# Nanobody mutations against an Rv0428c-like SH3 domain protein

The target was a histone acetyltransferase Rv0428c-like SH3 domain-containing protein from Micrococcaceae, or possibly one domain of it.

Target sequence: MLNIDDLRPGDRVVLRYRLDQPAPTGHGETLTDALGEIVTVTETSVSVQTRREVVTVKRSRITHAKRVPPPPPRRARRPQQQ

Starting nanobody, numbered sequentially: EVQLVESGGGVVQPGGSLRLSCAASGFNVEHYYLYWYRQAAGIERELIAAIDIFDFTYYVDSVKGRFTISRDNSENTMYLQMNSLRAEDTGLYYCARPKEYGFPPLGDKDNLSWGQGTLVTVSS

Predicted starting complex, target first:
Amino acid sequence: MLNIDDLRPGDRVVLRYRLDQPAPTGHGETLTDALGEIVTVTETSVSVQTRREVVTVKRSRITHAKRVPPPPPRRARRPQQQ
Amino acid sequence: EVQLVESGGGVVQPGGSLRLSCAASGFNVEHYYLYWYRQAAGIERELIAAIDIFDFTYYVDSVKGRFTISRDNSENTMYLQMNSLRAEDTGLYYCARPKEYGFPPLGDKDNLSWGQGTLVTVSS
């Protein structure tokens, strides 16, 4: 697991964080993930460029963070298996 | 190329235990959501357990408390420990990974890569 204080712009991460309100289904605290490259880190927030959008997450809501490698190319194949 | 190879299936008596393995190649198990599905004869594959990249786990009610999903990143392998087996646990067990790197909804079978399956038979 990555220490939240170690997050830097340019890191590719998954951030798991609490949403502002419980899910409509009533299943307790709602968590979600943001996957992408960190573009901004402030004292109070981390912004992540996902495939579709920039997601800004309050640091106080982040429960887990992990650096992840870039996505593999679509054709990242091995030679024939034995 | 992404491959998943299940093993560890066999014949056991009710109340017995088995440990299934899912050996992965072409990706690191550490970075992907991973799933176990099972398929009884005449039924569609059903999700039974999942583990996310932060090691949070999900189980359907019928296996909760009896089955444990885990992974060993150093061996690049996921496991399913099955205890207190019952006749209704008989079926073909598959491990799976999302086709694309991301966070798909649970139960989205169309976007998964699958292993070949390993057969579990609980004799009654």
């Amino acid at each position: 697991m990555l220490n939240i204080d170690d997050l830097r712009p340019g890191d590719r991460v998954v951030l798991r964080y609490r949403l502002d309100q419980p899910a409509p289904t009533g299943h307790g605290e709602t968590l979600t993930d943001a996957l992408g490259e960190i573009v901004t880190v402030t004292e109070t927030s981390v912004s992540v460029q996902t495939r579709r959008e920039v997601v800004t997450v309050k640091r106080s809501r982040i429960t887990h963070a992990k650096r992840v490698p870039p996505p593999p190319p679509r054709r990242a194949r091995r030679p024939q298996q034995q | 190329e992404v491959q998943l190879v299940e093993s560890g299936g066999g014949v056991v008596q009710p109340g017995g235990s088995l440990r299934l393995s899912c050996a992965a190649s072409g990706f690191n198990v550490e970075h992907y959501y991973l799933y176990w599905y099972r398929q009884a004869a005449g039924i569609e594959r059903e999700l039974i357990a999942a583990i996310d990249i932060f090691d949070f786990t999900y189980y359907v009610d019928s296996v909760k408390g009896r089955f444990t999903i885990s992974r060993d990143n150093s061996e690049n392998t996921m496991y399913l420990q099955m205890n207190s087996l019952r006749a209704e646990d008989t079926g073909l067990y598959y491990c799976a990974r999302p086709k694309e790197y991301g966070f798909p909804p649970l139960g989205d079978k169309d976007n998964l890569s699958w292993g070949q399956g390993t057969l579990v038979t609980v004799s009654s």

The site spanned target strands bearing basic residues (Arg12, Arg16, Lys66), hydrophobic ones (Val14, Leu35), Asp33 and His64. Loops added Arg51 and the proline-rich stretch from Val68 to Pro72.

All structures were computed, so every effect on binding is a prediction rather than a measurement. Each nanobody mutant was made from the best design so far, the parent sequence, which only an improvement replaced.

## The strand face and the proline-rich loop

With asparagine in place of Phe54 and aspartate in place of Glu100, the predicted result was a loss of binding. Phe54 had lain across a target patch including Val14, Arg16 and His64, while Glu100 paired with target Arg51. The mutant could not be placed reliably, and neither mutation could be blamed alone.

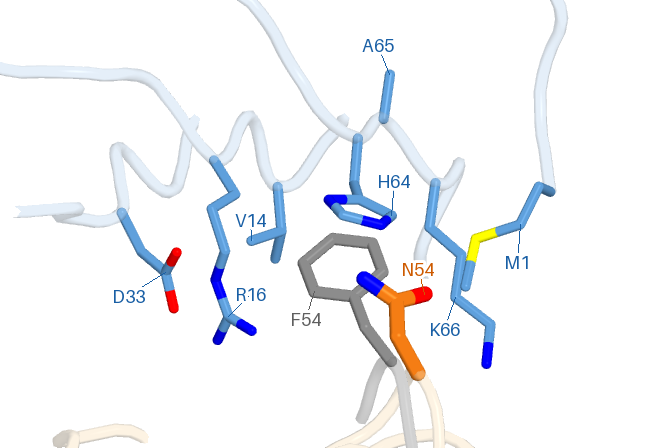
Asparagine (orange) in place of Phe54 (gray), overlaid on the parent pose, with target residues including Val14, Arg16 and His64 in blue. These views use one predicted model apiece and draw its polar contacts as dashes; a bond that most other predictions lack is treated as absent in the text.

Serine in place of Gly102 was assessed, and the modelled binder performed like the parent sequence. Either residue only grazed target Leu35.

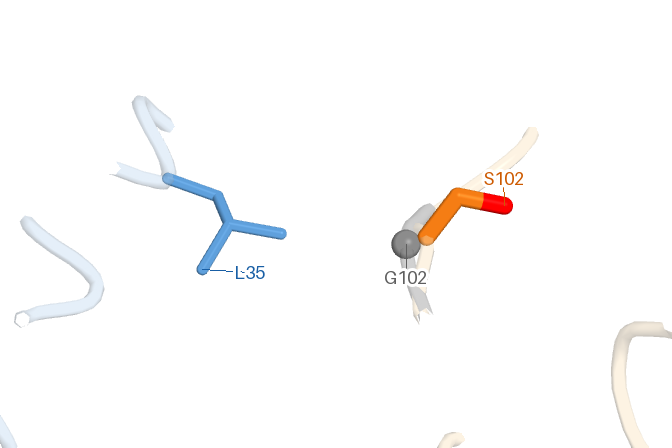
Serine in place of Gly102, with target Leu35.

The mutant with glutamine in place of Phe54 showed reduced predicted binding. No dependable pose emerged, suggesting that a polar amide could not replace the ring's broad packing against the strands.

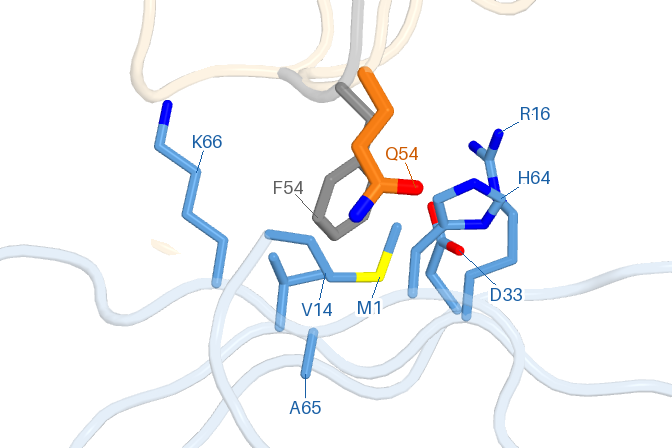
Glutamine in place of Phe54, with target Val14, Arg16 and His64.

Proline in place of Tyr101 was a predicted improvement and was carried forward. Tyrosine had rested on target Val68; proline also reached Pro69 and Pro71. Binder Glu100 gained a salt bridge to target Arg12 and contact with Pro71, perhaps because the compact, rigid proline seated CDR3 more closely.

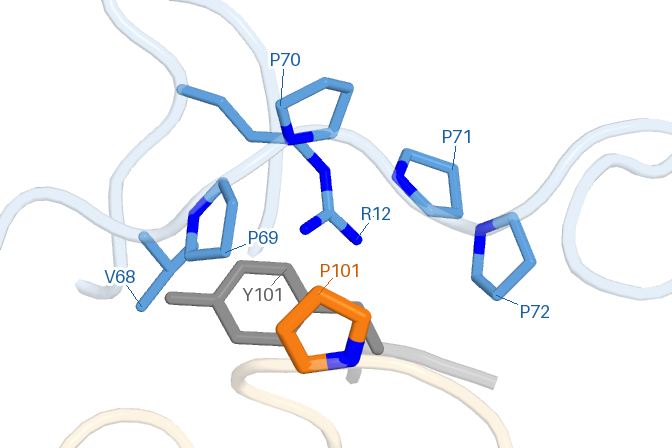
Proline in place of Tyr101, the parent overlaid on the new pose, with target Arg12, Val68, Pro69 and Pro71.

With serine in place of Phe56, the computed result was weaker binding. The ring had leaned on target His64, a contact serine was probably too small to supply, although the mutant's pose was uncertain.

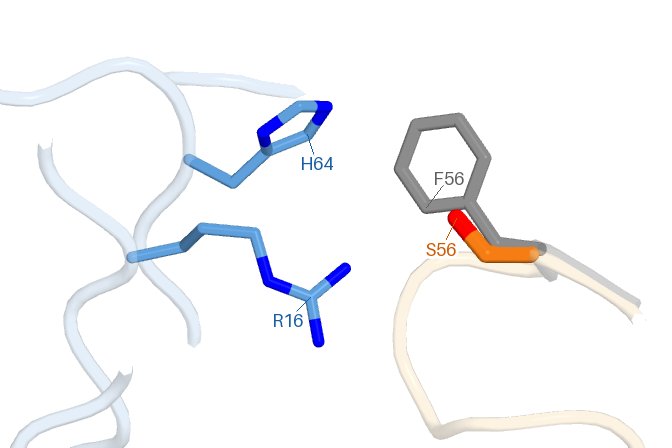
Serine in place of Phe56, with target Arg16 and His64.

Modelled with aspartate in place of Glu100 and glutamine in place of Pro101, the binder roughly matched the parent sequence. The salt bridge moved from target Arg12 to Arg51, and both positions lost their packing on the proline-rich loop. Possibly in compensation, Gln101 hydrogen-bonded to target Arg12 and binder Phe103 met target Val14.

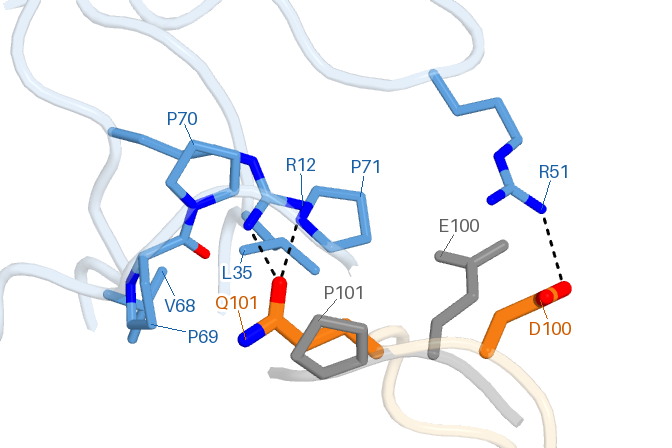
Aspartate in place of Glu100 and glutamine in place of Pro101, the parent overlaid on the new pose, with target Arg12, Arg51 and Pro71.

The mutant with leucine in place of both Phe54 and Pro101 showed greatly reduced predicted binding. These residues had covered the strands and the proline-rich loop, respectively. No reliable pose remained, suggesting that hydrophobicity without the original shapes was insufficient at one or both positions.

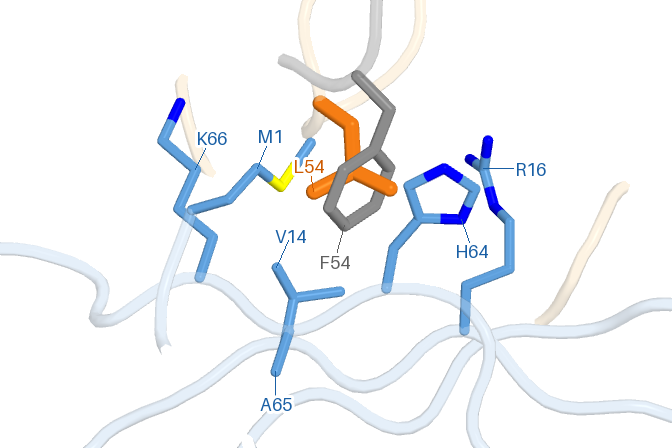
Leucine in place of Phe54, with target Val14, Arg16 and His64.

## Around the target's Lys66, Arg16 and Leu35

Introduced together, phenylalanine in place of His31 and isoleucine in place of Pro104 improved predicted binding, and both were kept. His31 had touched target Pro69; phenylalanine also covered Lys66 and Val68. Ile104 met target Asp33, whereas proline had lacked a steady partner, and binder Glu30 gained packing and a salt bridge with target Lys66. The broader packing plausibly helped, but the credit could not be divided.

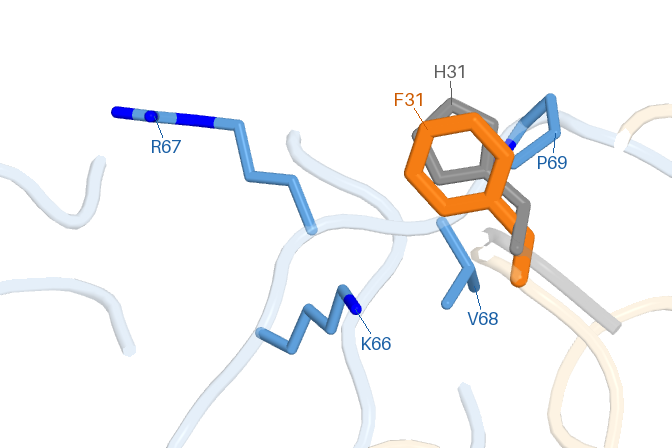
Phenylalanine in place of His31, with target Lys66, Val68 and Pro69.

With glutamine in place of Asp52, the expected result was a large loss of binding. The salt bridge to target Arg16 became a hydrogen bond and the binder shifted. Its Tyr33 and Phe56 gained packing, but its Glu30 and Ile53 lost contacts with target Lys66, suggesting that the charge pair had anchored the pose.

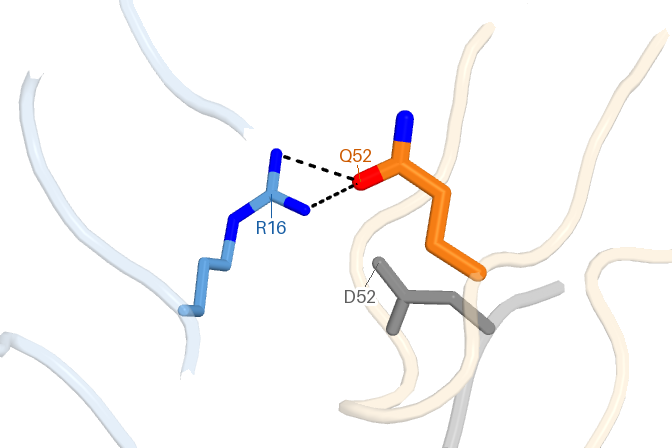
Glutamine in place of Asp52, with target Arg16.

Lysine in place of Tyr58 was assessed, and predicted binding stayed about level. Tyrosine had made no lasting contact, while lysine formed a salt bridge with target Glu29, perhaps too peripheral to matter.

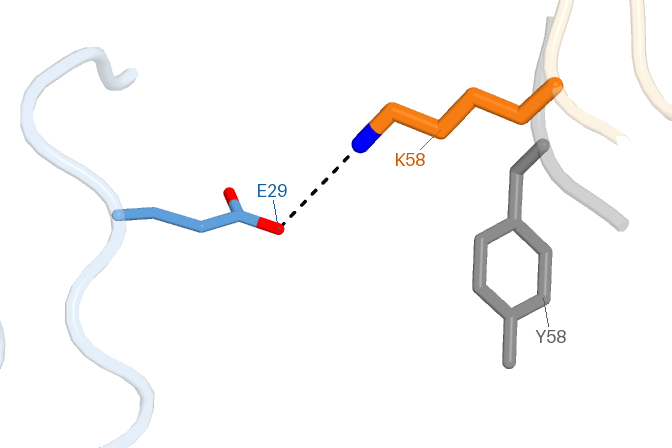
Lysine in place of Tyr58, with target Glu29.

The mutant with histidine in place of Phe56 and phenylalanine in place of Gly102 showed far weaker computed binding. Position 56 left target His64 and only brushed Arg16. Phe102 settled on target Leu35, but binder Glu100 and Pro101 lost their bonds to target Arg12, and Glu100 left target Pro71. Either lost aromatic packing or a crowded CDR3 could have contributed.

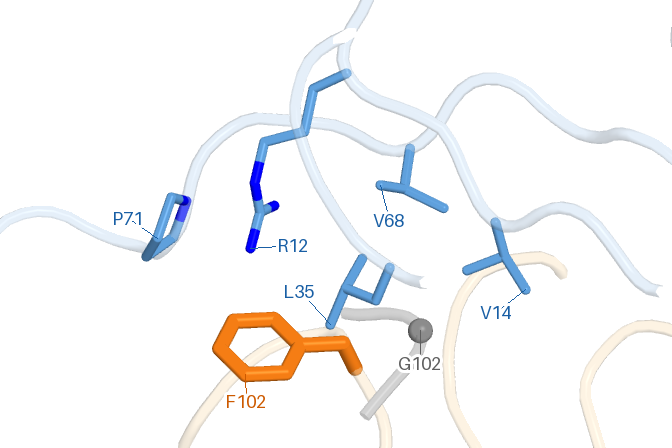
Phenylalanine in place of Gly102, with target Arg12, Leu35 and Pro71.

## The CDR1 and CDR3 contacts

Together, tyrosine in place of Glu30 and valine in place of Phe31 were a predicted setback. Tyr30 kept the backbone hydrogen bond to target Lys66 and reached Val68 and Pro69, but could not form the salt bridge. The smaller Val31 retained only target Val68. The pose shifted, and binder Glu100 lost target Arg12 and Pro71.

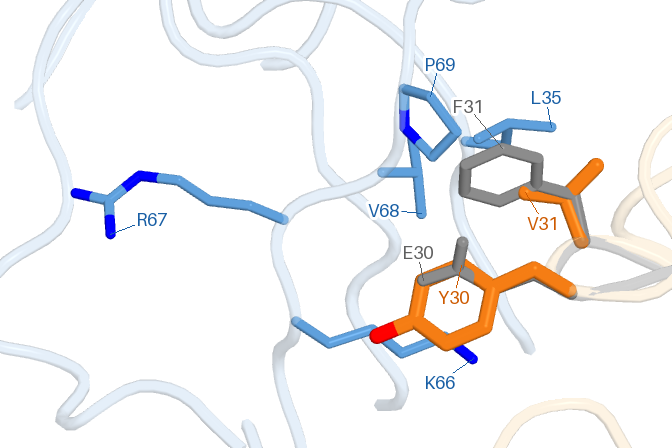
Tyrosine in place of Glu30 and valine in place of Phe31, the parent overlaid on the new pose, with target Lys66, Val68 and Pro69.

With arginine in place of Phe31, predicted binding fell sharply. The ring had covered target Lys66, Val68 and Pro69. A positive charge probably suited this nonpolar patch beside a lysine poorly, though there was no trustworthy pose to confirm it.

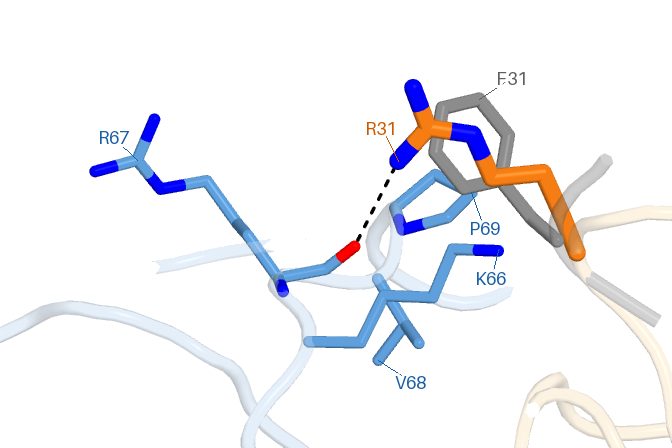
Arginine in place of Phe31, with target Lys66, Val68 and Pro69.

Modelled with phenylalanine in place of Pro101 and glutamate in place of Ile104, the binder underperformed the parent sequence. Pro101 had lain along target Pro69 to Pro71, its backbone hydrogen-bonded to Arg12; phenylalanine instead packed against Arg12, Leu35 and Val68. Binder Glu100 lost its salt bridge, and position 104 left target Asp33, possibly through charge repulsion.

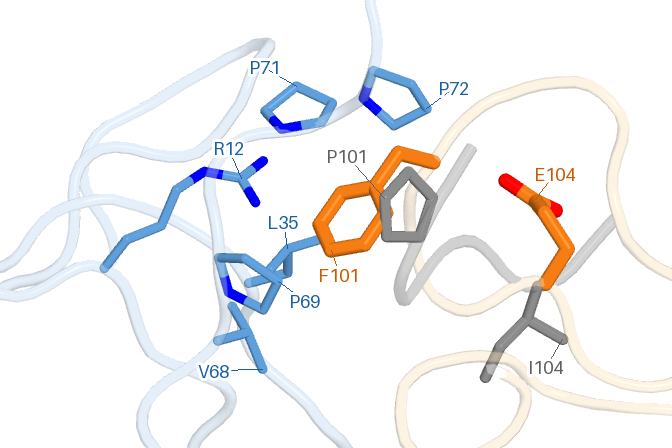
Phenylalanine in place of Pro101 and glutamate in place of Ile104, the parent overlaid on the new pose, with target Arg12, Leu35 and Val68.

The mutant with serine in place of Tyr33 and lysine in place of Tyr58 showed greatly improved predicted binding and became the parent sequence. Tyr33's hydrogen bonds to target Arg16 and Asp33 disappeared, neither new residue made a steady contact, and binder Phe103 left target Leu35. Lys58 alone had been neutral, which pointed to Ser33 or the combination, but the contacts did not explain the gain.

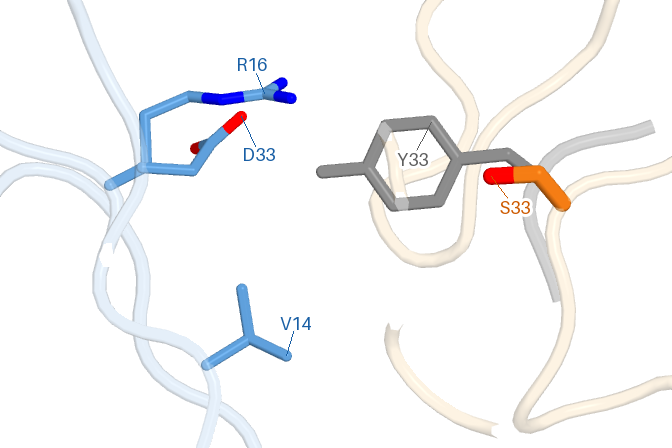
Serine in place of Tyr33, with target Val14, Arg16 and Asp33.

Tryptophan in place of Glu30 was a setback for computed binding. It preserved packing and the backbone hydrogen bond with target Lys66, but the salt bridge vanished, as did binder Phe31's contact with that lysine. Charge apparently mattered more here than bulk.

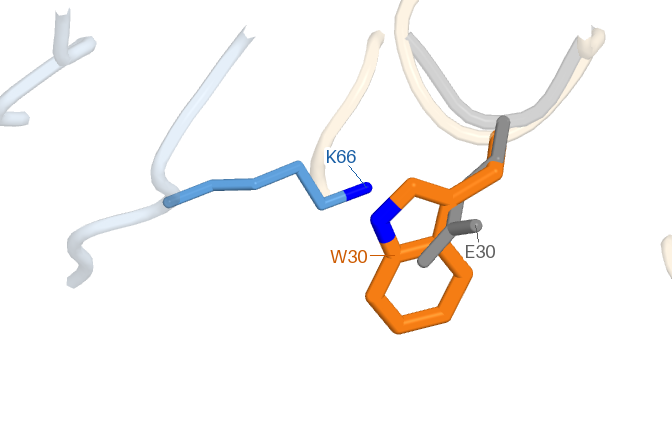
Tryptophan in place of Glu30, with target Lys66.

With methionine in place of Gly102, the predicted result was a loss of binding. Glycine had only skimmed the surface, whereas methionine pressed against target Asp33 and Leu35. As in the Phe102 mutant, binder Glu100 and Pro101 lost their bonds to target Arg12, suggesting that bulk here displaced the neighbouring residues.

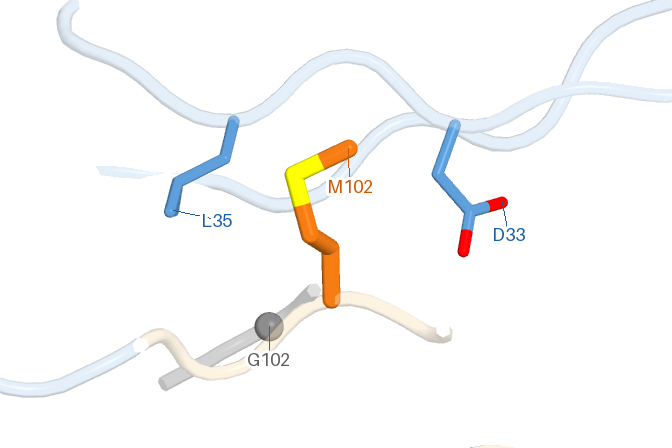
Methionine in place of Gly102, the parent overlaid on the new pose, with target Asp33 and Leu35.

## The whole interface

The best design carried Phe31, Ser33, Lys58, Pro101 and Ile104. Its interface was confidently modelled, and its predicted binding was far better than the starting nanobody's.

Final sequence: EVQLVESGGGVVQPGGSLRLSCAASGFNVEFYSLYWYRQAAGIERELIAAIDIFDFTKYVDSVKGRFTISRDNSENTMYLQMNSLRAEDTGLYYCARPKEPGFIPLGDKDNLSWGQGTLVTVSS

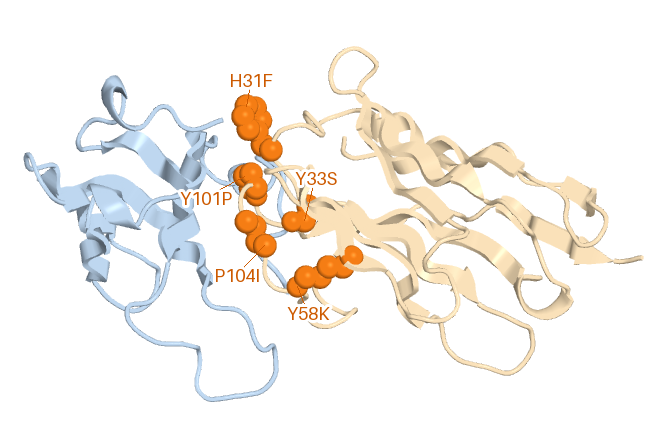
The final complex, with the target pale blue, the binder pale orange and the mutated side chains as orange spheres.

The predictions favored aromatic rings at binder positions 54, over target Val14, Arg16 and His64 to Lys66; 56, against target His64; and 31, over target Lys66, Val68 and Pro69. They also favored acidic binder residues facing the target's basic ones: Asp52 with Arg16, Glu30 with Lys66 and, less strictly, Glu100 with Arg12.

In CDR3, the preferred arrangement was Pro101 against the target's prolines, a small residue at 102 and, with less direct support, isoleucine at 104, although aspartate at 100 with glutamine at 101 did about as well. Serine was favored over tyrosine at binder position 33, at least alongside Lys58. The models argued against polar replacements for the interface phenylalanines, removing the charge at 30 or 52, and bulk at 102, even where it added contacts of its own.